User: The target is bacterial glucose 1-dehydrogenase II: MSFKNKTIIITGGASGIGKATVEKFCHLGANVVIADLSDHGQQLSDSLNTAGHKTLFFKINVASEDENKALIEKTLQHFGGLDIIFANAGIAQDGSIDQLDFAHWKRLIDINLSAVYLLDKYAIEYWLKENKAGVIVNCGSIHSWVGKSGLTAYSASKKGGVNY

The starting nanobody is: QVQLVEYGGGSVQAGGYLRLSCVASGSNLEIFLVGWYRQAPGKERELVASILLDVVTNYADSVKGRFTISRDNAKNTVYLQMNSLKPEDTAVYYCAAYDLVNLGSYYWGQGTQVTVSS

This is the structural model for those sequences.
């Protein structure tokens, strides 16, 4: 299996594109952490584990610094490592951005940008501390709020160097 | 190690279509984040479309609704269907693949010319 013994965190993994990504990585043999604010992620995890896959649900507000740190720690406790982050979480826009007041705009920007930053920070800290390599894939749907979007990949390694 | 070869470039009138193929050898594209990039004369290379697994796709705003990225893992190939072509789409198109399993490696094809005349 292409991703056997790889551990992947998928944020926003309980629904939509995140759920489809969770299911696909499971079928490719990965250990998958389903990170989502929705408790539906627990039902998804239970269903996948009953089918013989290896999953963990972690309930998280991705804008919370403490909860992002705990997500990394729990992943390491449960699966023994972390290889890939698929950063997909965010909140949907409730209306046109040009019609939002500044407080709502700020909240949407803080959640979507901070979530990517916080998760990346603690994952990269782990990889650097342990002299390990890892991959962060940022989903374009999260980044469309602040301008041009795209799927991008980022890697961190203290050994051998990686140019991006 | 991994080699990427682009096919399907050529000349077409505005409003026409082309389909680009990126064929890989030396590794299975399944483990790669794959993207199509383009570079017009005097401009920086820009991401046009990307695909992760067969689930997640993304597009530059300038091509959204006109271009479609897809993959066929049995043929180890990623496609870019380009419809409603405009002269502004004239560029060298490159396939690039980033290895999700063996970190730090990404690969580029040699590029294929697309020319759209008015």

Expert: Every structure and binding effect discussed here is computed, not measured.

User: Is the binder mutant with Asp54 to Trp, Leu100 to Ile and Gly104 to Ser bad news for binding?

Expert: Yes, predicted binding suffers. In CDR2, Trp54 still touches target Lys24 but cannot replace aspartate's salt bridge. In CDR3, Ile100 adds target Ile84 and Val135 to its Phe3 contact, while position 104 stays unengaged. The lost charge pair may matter, but the pose also shifts. The starting design remains the parent, the best so far, on which the next mutant is built.

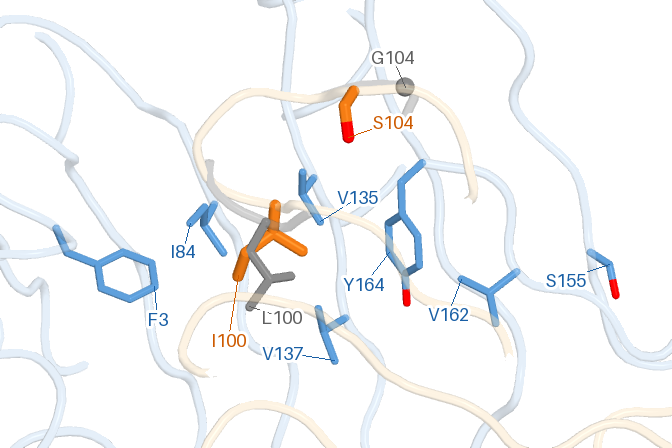
Leu100 to Ile and Gly104 to Ser (old side chains gray, new orange), with target Phe3, Ile84 and Val135 in blue. These views use one predicted model apiece and draw its polar contacts as dashes; the description keeps to bonds found in a majority of the models.

User: I'm deciding whether to order Val101 to Tyr. Does it bind better or worse than the parent?

Expert: Worse; predicted binding drops. Val101 in CDR3 touches only target Phe3, whereas tyrosine also reaches Ser2 and Lys6, with a backbone hydrogen bond to the latter. Binder Leu33 loses target Thr152, but the contacts offer no clear explanation.

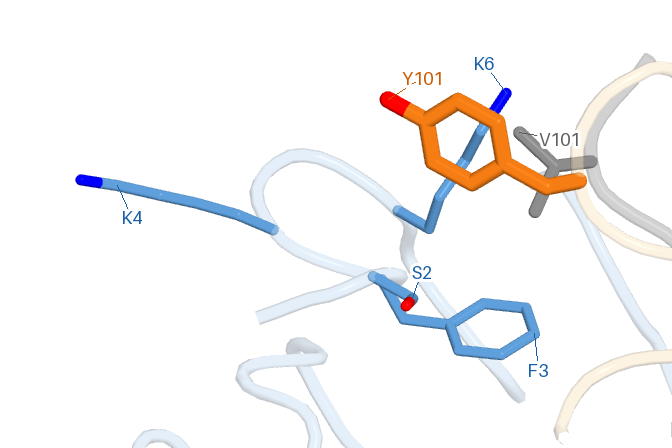
Val101 to Tyr beside target Ser2, Phe3 and Lys6.

User: I only have budget for improvements. Does Ile31 to Thr with Tyr98 to Phe and Asp99 to Ser qualify?

Expert: It qualifies; computed binding goes up, and this becomes the parent. The smaller, polar Thr31 in CDR1 keeps target Phe3 and adds Ser2. In CDR3, Phe98 keeps target Ala153 but loses Val135 and, lacking a hydroxyl, the hydrogen bond to Ser155. Position 99 has no lasting contact either way. No single substitution can take the credit.

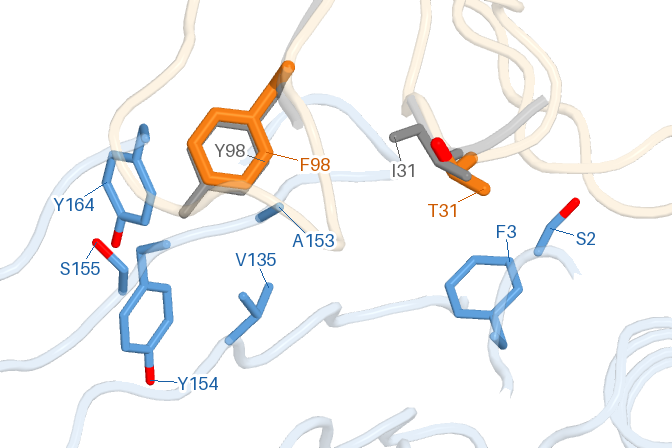
Tyr98 to Phe and Ile31 to Thr, with target Ser2, Phe3, Ala153 and Ser155.

User: Would you expect Thr31 to His, Val101 to Tyr and Leu103 to Tyr to help engage the target?

Expert: No, they are expected to hinder engagement. His31 and Tyr101 reach target Met1, and Tyr103 in CDR3 adds hydrogen bonds to target Lys6 and Asp83. However, binder Glu30 loses its hydrogen bond to target Ser2 and its contact with Leu28, suggesting that the larger rings unsettle CDR1.

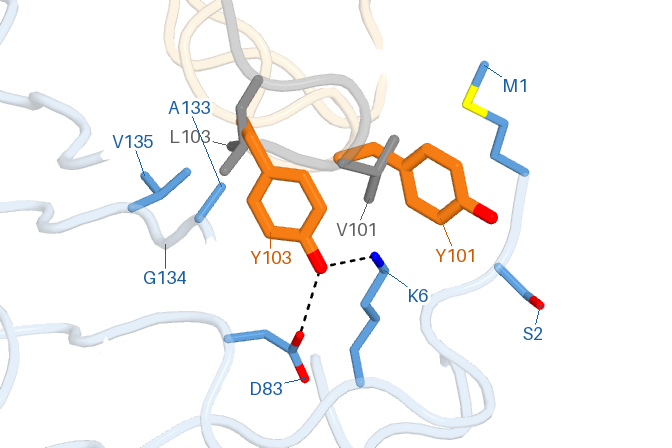
Leu103 to Tyr and Val101 to Tyr near target Met1, Lys6 and Asp83.

User: Does Leu33 to Ile with Leu53 to Ile weaken or strengthen the association?

Expert: Neither; modelled binding is about the same, so the parent stays. Position 33 in CDR1 leaves target Leu151 and only grazes Val137 and Ala153. Position 53 in CDR2 keeps target Lys24 and Phe25 and adds Thr21. Both substitutions preserve size and hydrophobicity, which may explain the tolerance.

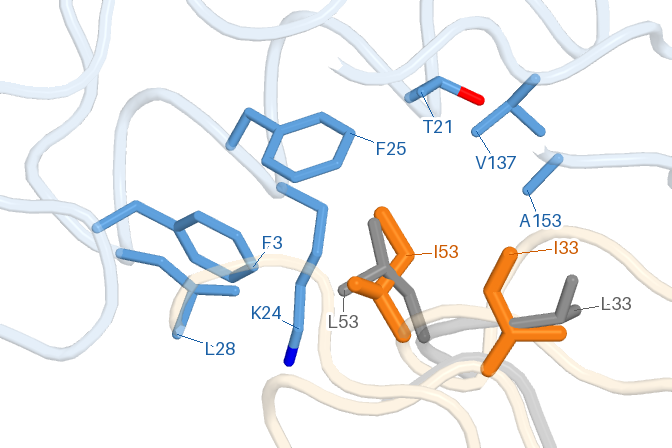
Leu53 to Ile and Leu33 to Ile, with target Thr21, Lys24, Phe25 and Ala153.

User: Real talk, is Leu100 to Val plus Val101 to Phe bad news?

Expert: Yes, predicted binding suffers badly. Both positions keep target Phe3, with Val100 adding target Ile84 and Phe101 adding Met1 and Ser2. Meanwhile, binder Glu30 and Thr31 both lose target Ser2. The new ring may compete with CDR1 for the target's N-terminus.

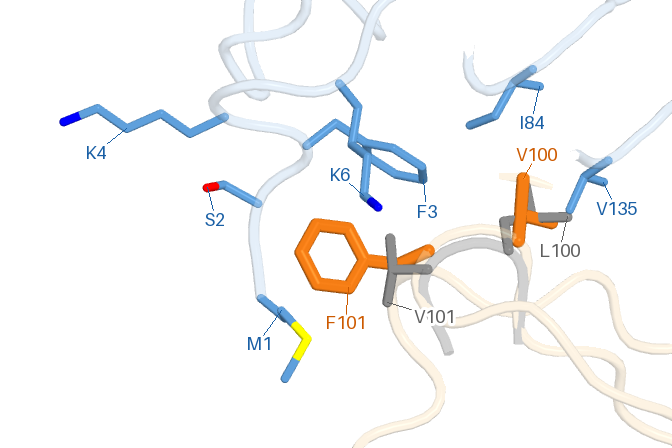
Val101 to Phe and Leu100 to Val beside target Met1, Ser2, Phe3 and Ile84.

User: If I order Leu33 to Asn, Ser50 to Tyr and Leu52 to Met together, do I get better or worse binding?

Expert: Much worse; computed binding drops sharply. Asn33 still meets target Leu151, but places a polar amide against that greasy side chain, a plausible cost. In CDR2, Tyr50 rests on target Gly150 and Leu151, where serine hardly reached, and Met52 adds target Val137 to Phe86. Binder Glu30 trades its bond to target Ser2 for a Lys24 salt bridge.

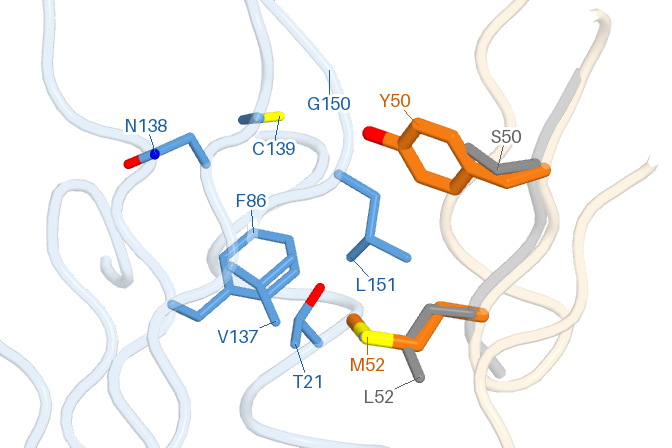
Leu52 to Met and Ser50 to Tyr, with target Phe86, Val137, Gly150 and Leu151.

User: Does Glu30 to Gly with Tyr106 to Ile qualify for my budget?

Expert: It doesn't; predicted binding goes down. Without a side chain, Gly30 gives up the hydrogen bond to target Ser2 and the packing against Leu28. Ile106 in CDR3 loses tyrosine's faint contact with target Tyr164. Either loss could contribute.

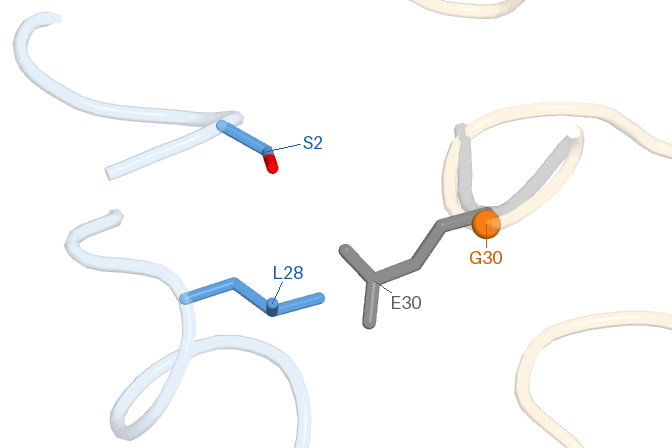
Glu30 to Gly beside target Ser2 and Leu28.

User: Would you expect Thr31 to Asn to help?

Expert: No, it is predicted to hinder engagement. Asn31 keeps target Phe3 but loses Ser2, and neighbouring binder Glu30 lets go of target Ser2 and Leu28. This lone substitution suggests that threonine's branched shape helps position CDR1.

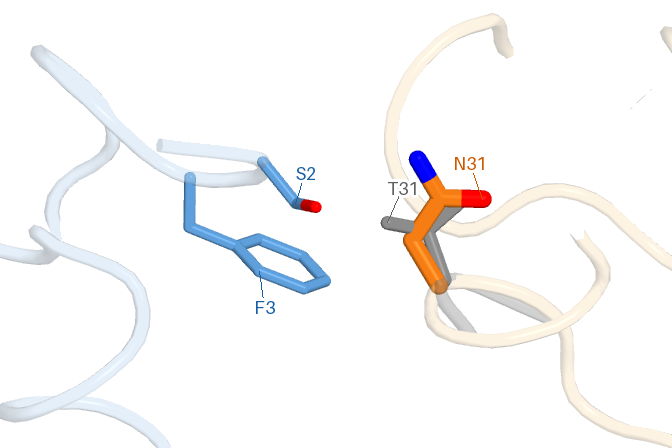
Thr31 to Asn beside target Ser2 and Phe3.

User: Does Val55 to Phe with Val56 to Ile weaken or strengthen the association?

Expert: It strengthens the modelled association, and this mutant becomes the parent. In CDR2, Val55 touched only target Ala20, while Phe55 spreads over Ile17, Ala20, Thr21 and Lys24 of the target helix. Ile56 keeps target Phe86 but loses Leu151. Covering the helix with a broad ring is a plausible benefit, though neither substitution is tested alone.

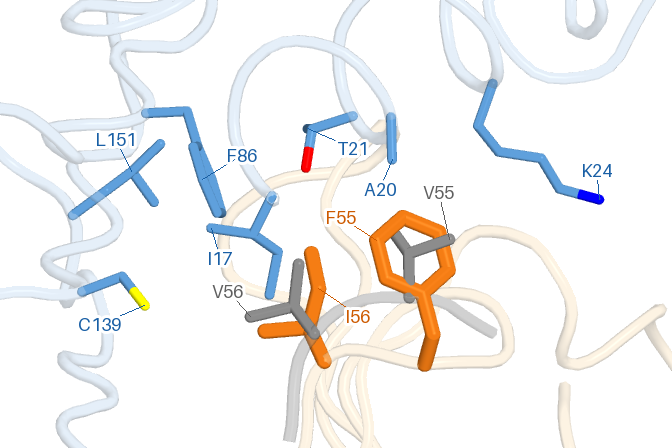
Val56 to Ile and Val55 to Phe, with target Ile17, Ala20, Thr21, Lys24 and Phe86.

User: Is Leu103 to Pro bad news for binding?

Expert: No, good news: predicted binding rises, giving a new parent. Proline lies against target Ala133, Gly134 and Val135 just as leucine did, and binder Gly104 gains a backbone hydrogen bond to target Tyr164. Proline's restricted backbone may hold CDR3 in a shape that suits this bond.

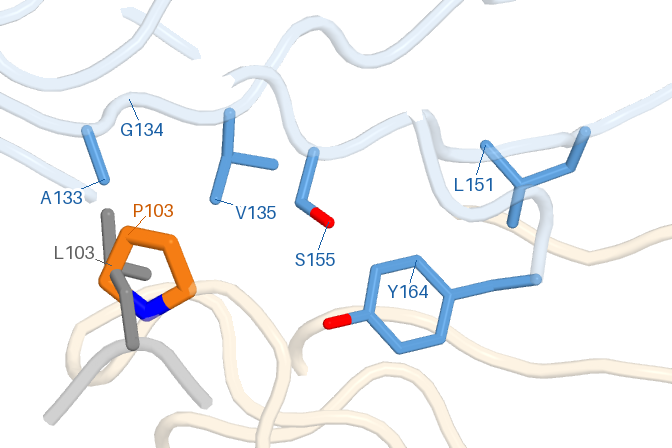
Leu103 to Pro, with target Ala133, Gly134, Val135 and Tyr164.

User: I'm considering ordering Thr31 to Tyr with Leu52 to Trp. Better or worse than the parent?

Expert: Far worse; predicted binding falls steeply. Tyr31 adds a hydrogen bond to the backbone of target Met1, and Trp52 extends beyond target Phe86 to Phe25, Val137 and Leu151. Yet binder Glu30, Phe55 and Leu100 lose their respective links to target Ser2, Thr21 and Val137. The added bulk may disturb the surrounding fit.

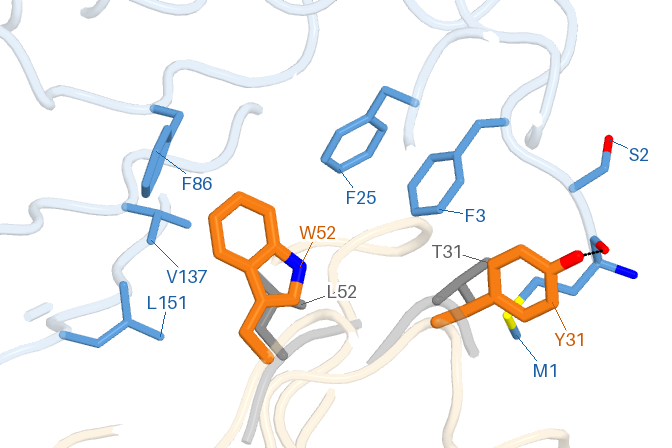
Leu52 to Trp and Thr31 to Tyr, with target Met1, Phe25, Phe86 and Val137.

User: Does Ser50 to Gln with Leu53 to His and Leu100 to Tyr qualify as an improvement?

Expert: It doesn't; computed binding goes far down. In the parent, Ser50 skims target Leu151, Leu53 sits against target Lys24 and Phe25, and Leu100 against target Phe3 and Val137. The mutant cannot be placed reliably, so its contacts are unknown. Replacing two leucines with more polar rings is only a possible cause.

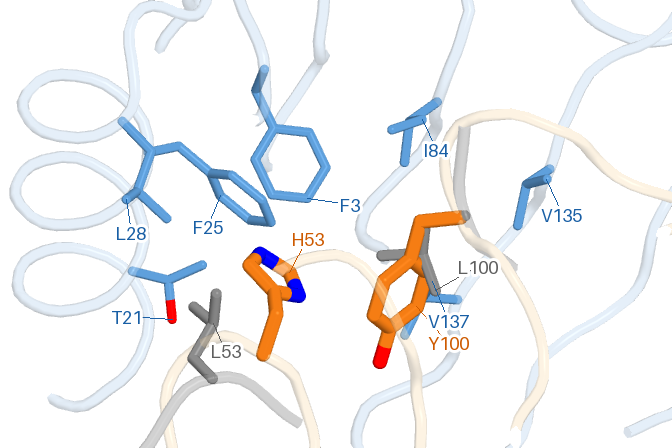
Leu100 to Tyr and Leu53 to His, overlaid on the parent's pose, with target Phe3, Phe25 and Val137.

User: Would you expect Phe55 to Leu, Phe98 to Leu and Gly104 to Arg to help?

Expert: No, they are expected to hinder binding. Leu55 keeps target Ala20 and Lys24 but loses Thr21. Leu98 moves from target Tyr164 to Ala153 and Tyr154, and position 104's backbone hydrogen bond switches from target Tyr164 to Ser155. Lost aromatic packing may outweigh the hydrogen bonds gained elsewhere.

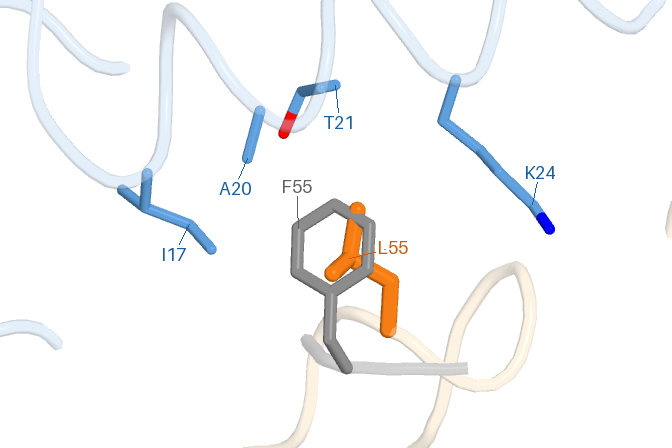
Phe55 to Leu beside target Ala20, Thr21 and Lys24.

User: Does Thr31 to Tyr with Pro103 to Tyr weaken or strengthen the association?

Expert: It weakens the predicted association. Tyr31 adds target Met1, while Tyr103 hydrogen-bonds to target Lys6 and Asp83 but leaves Val135. Binder Glu30 again exchanges target Ser2 for Lys24. That shift, or the loss of proline's rigidity, could be responsible.

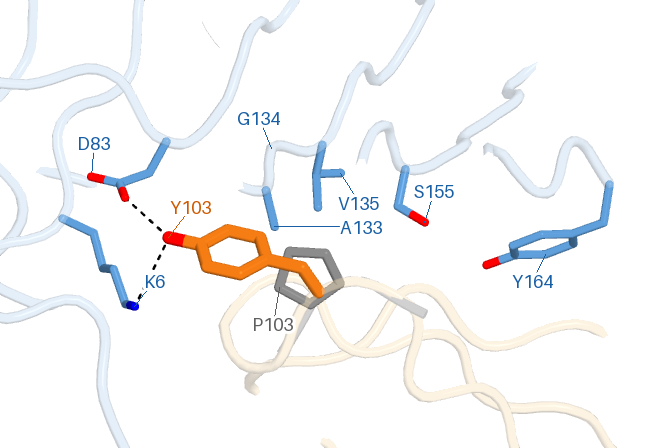
Pro103 to Tyr, with target Lys6, Asp83 and Val135.

User: Which design is best overall?

Expert: The current parent, predicted to bind far better than the start, with a confidently modelled interface. It carries Ile31 to Thr, Val55 to Phe, Val56 to Ile, Tyr98 to Phe, Asp99 to Ser and Leu103 to Pro.

Its sequence is: QVQLVEYGGGSVQAGGYLRLSCVASGSNLETFLVGWYRQAPGKERELVASILLDFITNYADSVKGRFTISRDNAKNTVYLQMNSLKPEDTAVYYCAAFSLVNPGSYYWGQGTQVTVSS

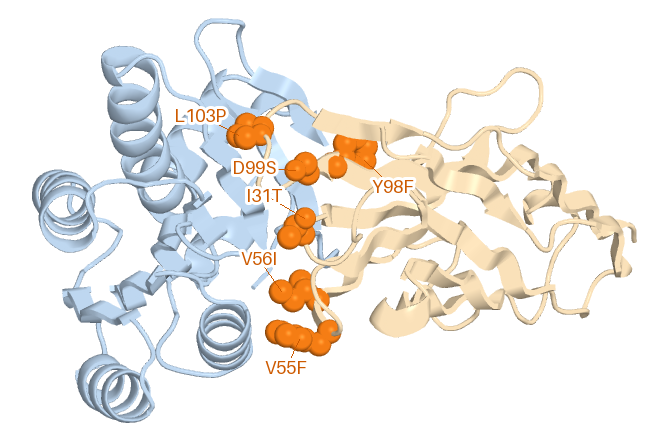
The final complex, with the target pale blue, the binder pale orange and the substituted side chains as orange spheres.

User: What does this target want from a binder?

Expert: The predictions favor a largely hydrophobic interface with a few polar anchors. In CDR2, that means aromatic Phe55 and aliphatic Leu53 on the target helix, Leu52 and Ile56 against target Phe86, and acidic Asp54 paired with target Lys24. In CDR1, they favor Glu30 bonded to target Ser2, compact Thr31 beside it and a hydrophobic residue at 33. In CDR3, they favor Leu100 and Val101 on target Phe3, rigid Pro103, and Phe98 and the Gly104 backbone engaging target Tyr164.

They disfavor asparagine at binder position 31 and aromatics at 101. Aromatic rings at 31, 52, 53, 100 or 103 also look risky, though they appear only in combinations. Every mutant modelled as losing the bond from binder Glu30 to target Ser2 fares worse, even when it gains contacts elsewhere.